The target is a DUF2853 domain-containing protein.

Target sequence: MADASAYAENIKKYANGGYNQAAAEKIVGHLGIALRNKDSSIVACSDSGELDRVREKWCRGKLGLAEKQGELDAAIKTICDRMSAEGGQKSRVTFYYLLAEHFGKLPELGS

Starting antibody Fv (heavy chain H:, light chain L:, each numbered sequentially): VH: EVQLVQSGAEVKKPGSSVKVSCKASGYTFSTYAISWVRQAPGQGLEWMGEIFPIIGTTYYAQKFQGRVTITADESTSTAYMELSSLRSEDTAVYYCARWALSRRSLQYWGQGTLVTVSS VL: NFMLTQPHSVSESPGKTVTISCTRSSGSIRKYGVQWYQQRPGSAPTTVIYRNNQRPSGVPDRFSGSIDSSSNSASLTISGLKTEDEADYYCQSYDFTTDSTVFGGGTKLTVL

Predicted starting complex, target first:
Amino acid sequence: MADASAYAENIKKYANGGYNQAAAEKIVGHLGIALRNKDSSIVACSDSGELDRVREKWCRGKLGLAEKQGELDAAIKTICDRMSAEGGQKSRVTFYYLLAEHFGKLPELGS
Amino acid sequence: EVQLVQSGAEVKKPGSSVKVSCKASGYTFSTYAISWVRQAPGQGLEWMGEIFPIIGTTYYAQKFQGRVTITADESTSTAYMELSSLRSEDTAVYYCARWALSRRSLQYWGQGTLVTVSS
Amino acid sequence: NFMLTQPHSVSESPGKTVTISCTRSSGSIRKYGVQWYQQRPGSAPTTVIYRNNQRPSGVPDRFSGSIDSSSNSASLTISGLKTEDEADYYCQSYDFTTDSTVFGGGTKLTVL
Repeated sequence: MADASAYAENIKKYANGGYNQAAAEKIVGHLGIALRNKDSSIVACSDSGELDRVREKWCRGKLGLAEKQGELDAAIKTICDRMSAEGGQKSRVTFYYLLAEHFGKLPELGS
Repeated sequence: EVQLVQSGAEVKKPGSSVKVSCKASGYTFSTYAISWVRQAPGQGLEWMGEIFPIIGTTYYAQKFQGRVTITADESTSTAYMELSSLRSEDTAVYYCARWALSRRSLQYWGQGTLVTVSS
Repeated sequence: NFMLTQPHSVSESPGKTVTISCTRSSGSIRKYGVQWYQQRPGSAPTTVIYRNNQRPSGVPDRFSGSIDSSSNSASLTISGLKTEDEADYYCQSYDFTTDSTVFGGGTKLTVL
């Protein structure tokens, strides 16, 4: 199992519900080598191409979401706004976790 | 309580335009899409398009692309639908409805606005 | 683009059960899901089923929904029919690639 302990406090800072460690571990495993690089371990909310990849690869691909594109993009924007108080950099693990929480996918991820 | 209140009925001539308003209350306006759906007399429901105010993006049914413009004014919590180049077959009741993420449905509907196009 | 096909009309006696079908022409009906709306004359539609088989608060449990993946169709079932159930019923689904919402043609339910 991938170790998510380094991300737990940041996730708890923004999460609406209780912390799902198993889901966080699944996200760390999914992101894999991207977490070894500072630039690819964060989400740039000003980069529409990156946000499109989050929608297509994470939301559509891994989470299997069939929601309208407008709903996915609105959720991404909402999470961008929520994390804006972090002071610059937005952890990709936390961002992906908050998307899964928003769409009720944490239980499936953590099973 | 979520409410969508639409502007009143209109009578228009062919070739003109109509702009229908939909004032929302009881929720955070920017966070939910507003769809527009019409219904000609004796006919079924026809989706025209929608706006997601938080991202400012609009989506239109192919049939209406080029004739319909959907906008939102966040300061007044009001969505608008403008249909141009009106024809007699555009005579219909026009509804706004709020899209609900968790239900994948148009959960709250306005009262409808009758638009009559006659010469 | 896709279509949702419903029968034009159905009728049944009070106390009996009616089923209204909705067939999706392309794309998985299970993946996208189906919603059902009731519309009485002169009124806006109201949701009676969302996400295939869920009832909003206030909708009687005699309304139920189901999916048949093999025929790519959905069904709205109304048991214990009452005269107040006489209305038009629409199924609805969507296409996430174009963010398009599609309604079926509608079914007029007559309660004799």

All structures and binding effects described here were computed, not measured.

The first design was H:Ile54Leu + H:Tyr59Leu, both in CDR-H2. H:Ile54 had rested against target Ala74 and Lys77, and H:Tyr59 against Gly70 on the same helix. Now, when it came to this pair, predicted binding got far worse. No reliable complex emerged, so there were no new contacts to interpret. Leucine may have fitted the helix less well than the beta-branched isoleucine or the flat ring, but neither mutation was tested alone.

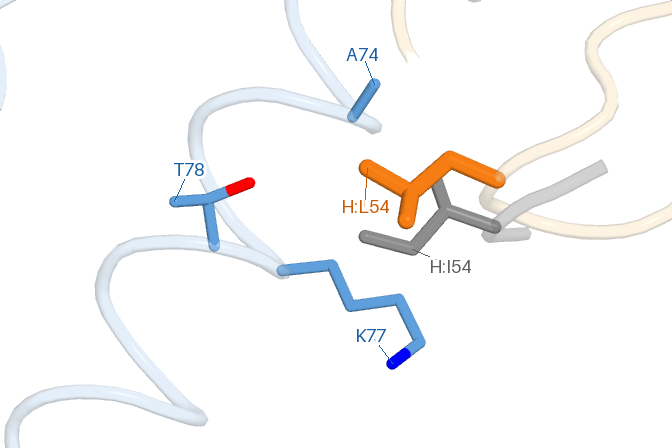
H:Ile54Leu beside target Ala74, Lys77 and Thr78, with the old side chain gray, the new one orange and target residues blue. Only one of the repeated predictions is pictured each time, with dashes for its possible hydrogen bonds; the text counts only contacts that most of the models share.

Next, again from the starting sequence, came H:Ile55Phe + L:Tyr94Phe. H:Ile55 had touched target Asp73 and Lys77, while L:Tyr94 in CDR-L3 lay along target Ala66, Glu67 and Lys68 and hydrogen-bonded to the Ala66 backbone. So here was the deal with this variant: it was predicted to bind far worse. Its placement was uncertain, leaving extra bulk against the helix and the missing tyrosine hydroxyl as possible causes.

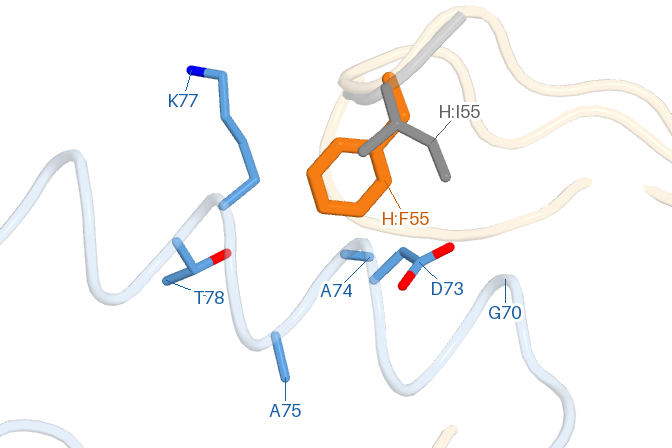
H:Ile55Phe, overlaid on the parent's pose, near target Asp73, Ala74 and Lys77.

H:Trp99Leu + L:Asp99Asn altered both CDR3 loops. The tryptophan had contacted target Lys68 and Glu71, hydrogen-bonding to the latter. The aspartate had sat against target Lys68 and Gln69, with hydrogen bonds to the Gln69 and Gly70 backbone. The variant bound far worse in the prediction, and no trustworthy arrangement was found. Leucine lacks the indole's broad face and hydrogen-bond donor, and asparagine removes a charge, so either could have mattered.

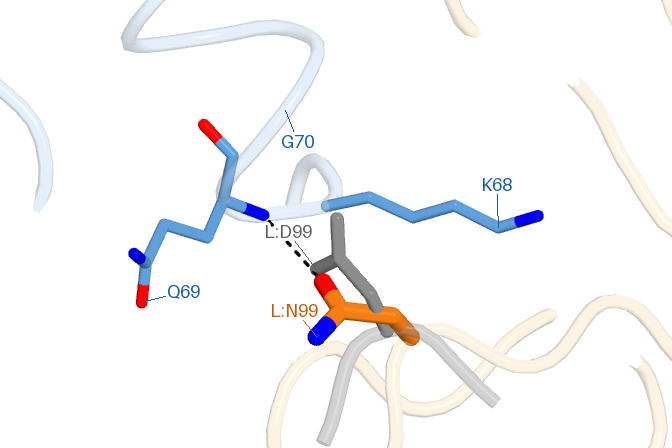
L:Asp99Asn with target Lys68, Gln69 and Gly70.

L:Asp99Tyr changed only that aspartate, which met the target backbone where a loop enters a helix. This variant's engagement with the target likely faded sharply. It could not be positioned with confidence. A short polar side chain suits the exposed amides at the start of a helix, and a bulky ring probably could not take its place.

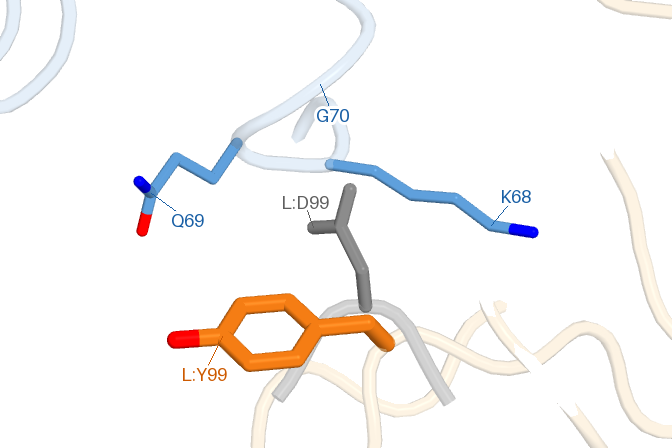
L:Asp99Tyr with target Lys68, Gln69 and Gly70.

In H:Phe52Tyr + L:Lys31Arg, the original CDR-H2 phenylalanine had lain over target Gly70 and Glu71, and the CDR-L1 lysine had only grazed target Ala66. The pair left the antibody a far stronger predicted binder, and this became the parent sequence. Both new residues kept the same contacts, while L:Tyr94 stopped packing against target Ala66. The contacts did not explain so large a gain, or show which mutation supplied it.

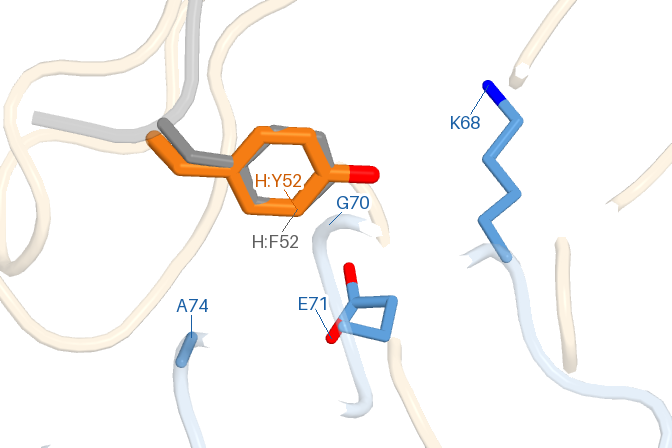
H:Phe52Tyr near target Gly70, Glu71 and Ala74.

L:Tyr94Ile replaced a ring that still touched target Glu67 and Lys68 and bonded to the Ala66 backbone. Now, with this mutation, modelled binding got better, and it was carried forward. The isoleucine leaned on target Lys68 and gave up the hydrogen bond. CDR-H3 contacts shifted too: the H:Ser102 backbone bonded to target Glu71 and H:Arg104 reached target Ala66, while H:Trp99 lost target Glu71 and H:Leu101 lost target Phe103. The smaller side chain may have let the loops settle more favorably.

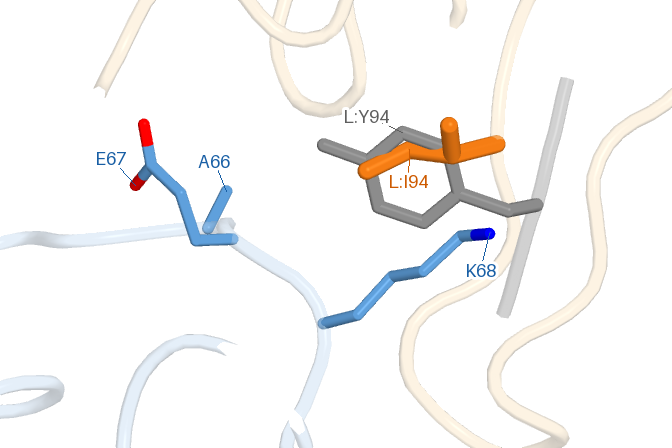
L:Tyr94Ile beside target Ala66, Glu67 and Lys68.

H:Leu101Ile + L:Phe96Ser followed. The CDR-H3 leucine had contacted target His102, and the CDR-L3 phenylalanine target Arg60 and Ala66. Here was the deal with this design: it was predicted to bind better, and both mutations joined the parent sequence. H:Ile101 stayed on target His102, whereas L:Ser96 merely brushed the surface. L:Arg31 and L:Tyr32 closed onto target Ala66 and H:Trp99 regained its bond to target Glu71, although H:Glu50 kept only its salt bridge to target Lys68. Removing the ring perhaps made room for CDR-L1, but its effect was not isolated.

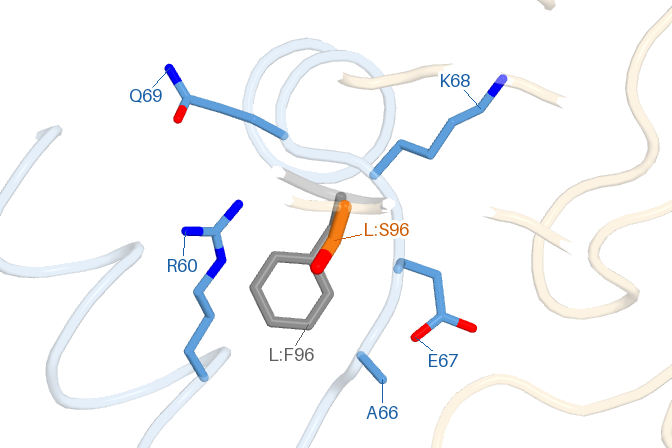
L:Phe96Ser near target Arg60, Ala66, Glu67 and Lys68.

H:Ser102Gly + H:Arg104Tyr stayed within CDR-H3. The serine had hydrogen-bonded to target Glu71 through its own backbone and also to the backbone of target Phe103. The arginine had formed a salt bridge with target Glu67. The variant was computed to bind about as well, so the parent sequence stayed. Glycine made little contact, but tyrosine lay against target Ala66 and Glu67 and hydrogen-bonded to both. That may have offset the losses, which included the L:Arg31 contact with target Ala66 and a salt bridge from L:Arg51 to target Glu67.

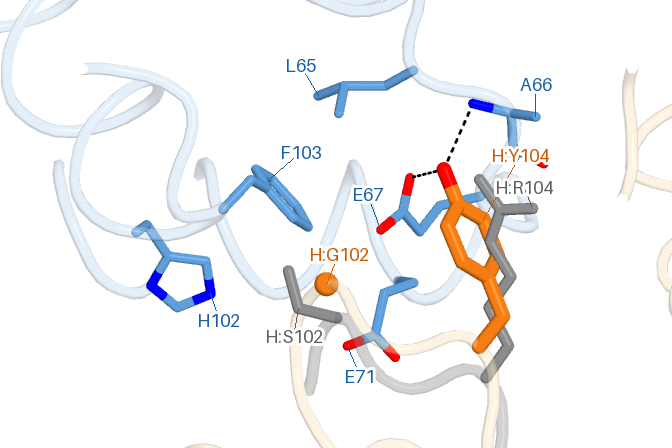
H:Ser102Gly + H:Arg104Tyr with target Ala66, Glu67, Glu71 and Phe103.

L:Thr101Tyr changed a CDR-L3 threonine that had hydrogen-bonded to target Lys68. The variant's predicted engagement fell steeply. Tyrosine touched the lysine without making that bond, and H:Ser102 lost its bond to target Glu71, though H:Arg104 added packing against target Glu67. The longer side chain probably put its hydroxyl in the wrong place for the lysine's amino group.

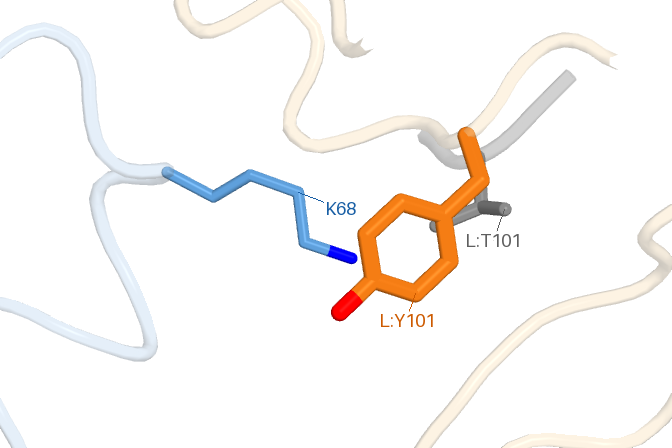
L:Thr101Tyr beside target Lys68.

H:Ile101Pro + L:Asp99Asn replaced the isoleucine on target His102 and the aspartate bonded to the target's Gln69 and Gly70 backbone. The pair left the antibody a roughly equal binder in the prediction and was not kept. Asparagine preserved those backbone bonds, and proline contacted target Glu71 instead of His102. L:Ser96 gained hydrogen bonding to target Arg60, while the L:Arg51 salt bridge was among the losses. Since asparagine was tolerated here, H:Trp99Leu looked the likelier cause of the earlier drop, although the backgrounds differed.

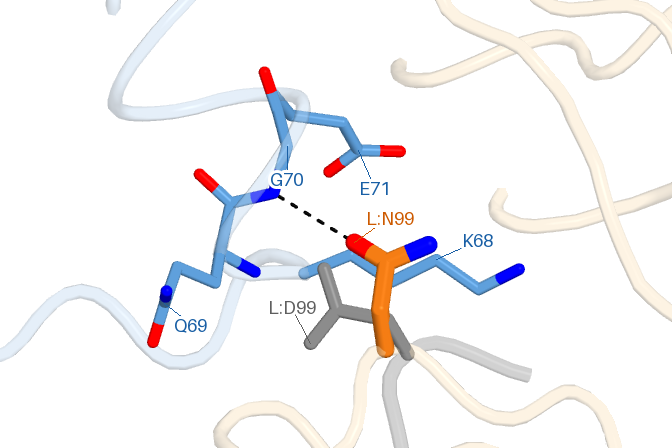
L:Asp99Asn with target Lys68, Gln69, Gly70 and Glu71.

H:Ser102Arg + L:Arg31Lys exchanged the serine linking target Glu71 and Phe103 and reverted the arginine resting on target Ala66. When it came to this pair, expected binding stayed about where it was, and the parent sequence was retained. H:Arg102 bonded to the backbone of target Glu101 and His102 and lay against Phe103 and Gly104, with no evident net benefit. L:Lys31 still reached target Ala66, hinting that H:Phe52Tyr had mattered more in the earlier gain, without proving it.

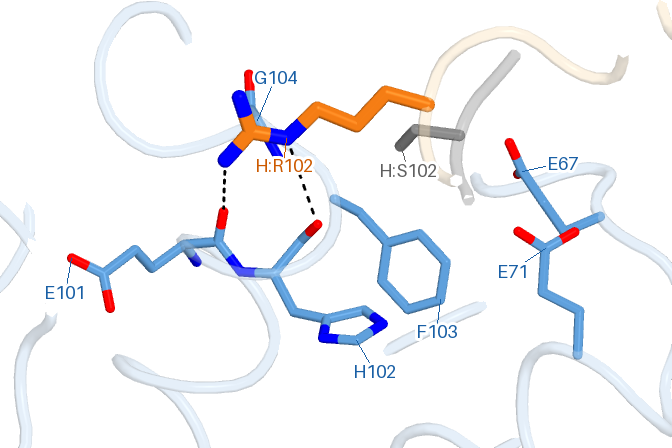
H:Ser102Arg near target Glu101, His102, Phe103 and Gly104.

H:Ser102Asn changed just that serine between target Glu71 and Phe103. The deal here was that predicted binding stayed about the same, so serine remained. Asparagine kept the hydrogen bonds and added packing against target Phe103. As with glycine and arginine, the side chain at this position seemed to matter little.

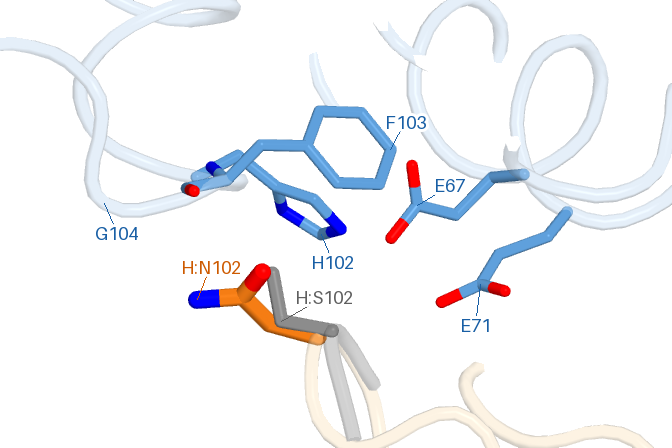
H:Ser102Asn near target Glu71, His102 and Phe103.

H:Ala100Arg replaced a CDR-H3 alanine that had only skimmed target Glu71. The variant was predicted to bind worse. Despite the nearby acid, arginine found no stable partner on the target. H:Trp99 and H:Ile101 gained packing against target Glu71, but H:Ile101 left target His102 and H:Ser102 lost its bond to target Glu71. The added bulk probably disturbed the loop.

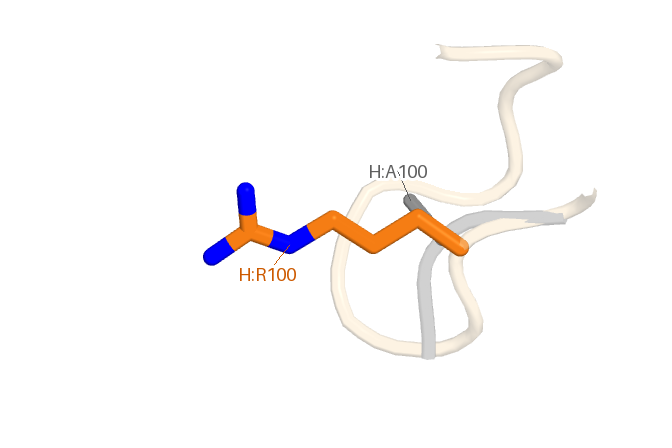
H:Ala100Arg, with no target residue close enough to be drawn.

In H:Ile54Pro + H:Arg104Lys, the original isoleucine had spanned target Ala74, Lys77 and Thr78, and the arginine had paired with target Glu67. This variant's modelled engagement faded greatly. Proline reached only target Ala74. Lysine maintained the salt bridge, but L:Arg51 lost its own, and H:Trp99 shifted off target Lys68. Reduced helix coverage or a constrained CDR-H2 backbone seemed a plausible cause, though the lysine could have contributed.

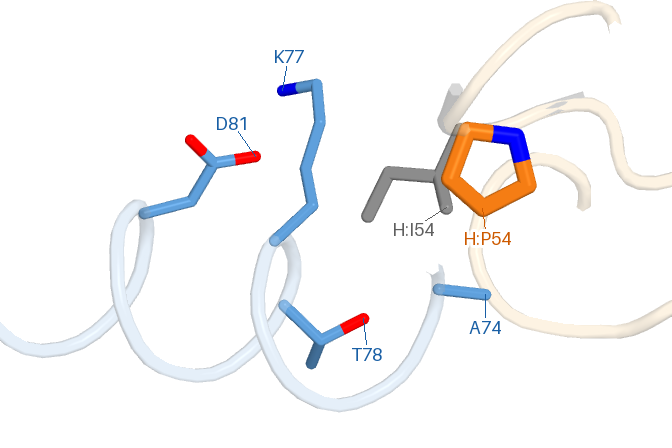
H:Ile54Pro beside target Ala74, Lys77, Thr78 and Asp81.

The best design overall carried H:Phe52Tyr + H:Leu101Ile + L:Lys31Arg + L:Tyr94Ile + L:Phe96Ser. It had a confidently modelled interface and was predicted to bind far better than the starting antibody.

Its sequence: VH: EVQLVQSGAEVKKPGSSVKVSCKASGYTFSTYAISWVRQAPGQGLEWMGEIYPIIGTTYYAQKFQGRVTITADESTSTAYMELSSLRSEDTAVYYCARWAISRRSLQYWGQGTLVTVSS VL: NFMLTQPHSVSESPGKTVTISCTRSSGSIRRYGVQWYQQRPGSAPTTVIYRNNQRPSGVPDRFSGSIDSSSNSASLTISGLKTEDEADYYCQSIDSTTDSTVFGGGTKLTVL

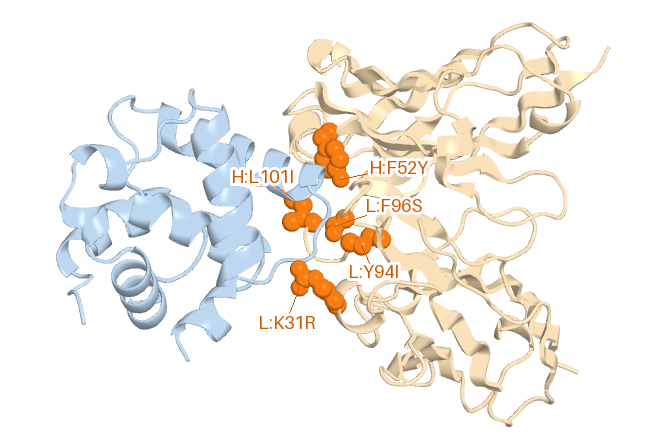
The whole final complex, with the target pale blue, the binder pale orange and side chains that differ from the start as orange spheres.

For this target, the predictions favored surrounding its Lys68 with complementary chemistry: an acid at H:50, tryptophan at H:99, a compact hydrophobe at L:94 and a small hydroxyl side chain at L:101. They also favored a short hydrogen-bond acceptor at L:99 for the target's Gln69 and Gly70 backbone. The helix beyond was best covered by tyrosines at H:52 and H:59 and isoleucines at H:54 and H:55. Arginines at H:104 and L:51 paired with target Glu67, although a design with tyrosine at H:104 fared similarly.

Around that core, the predictions preferred serine at L:96 together with isoleucine at H:101, and were permissive at H:102. They argued against large rings at L:99 or L:101 and arginine at H:100. Replacing H:Ile54, H:Ile55, H:Tyr59 or H:Trp99 also looked risky, though that evidence came only from paired mutations.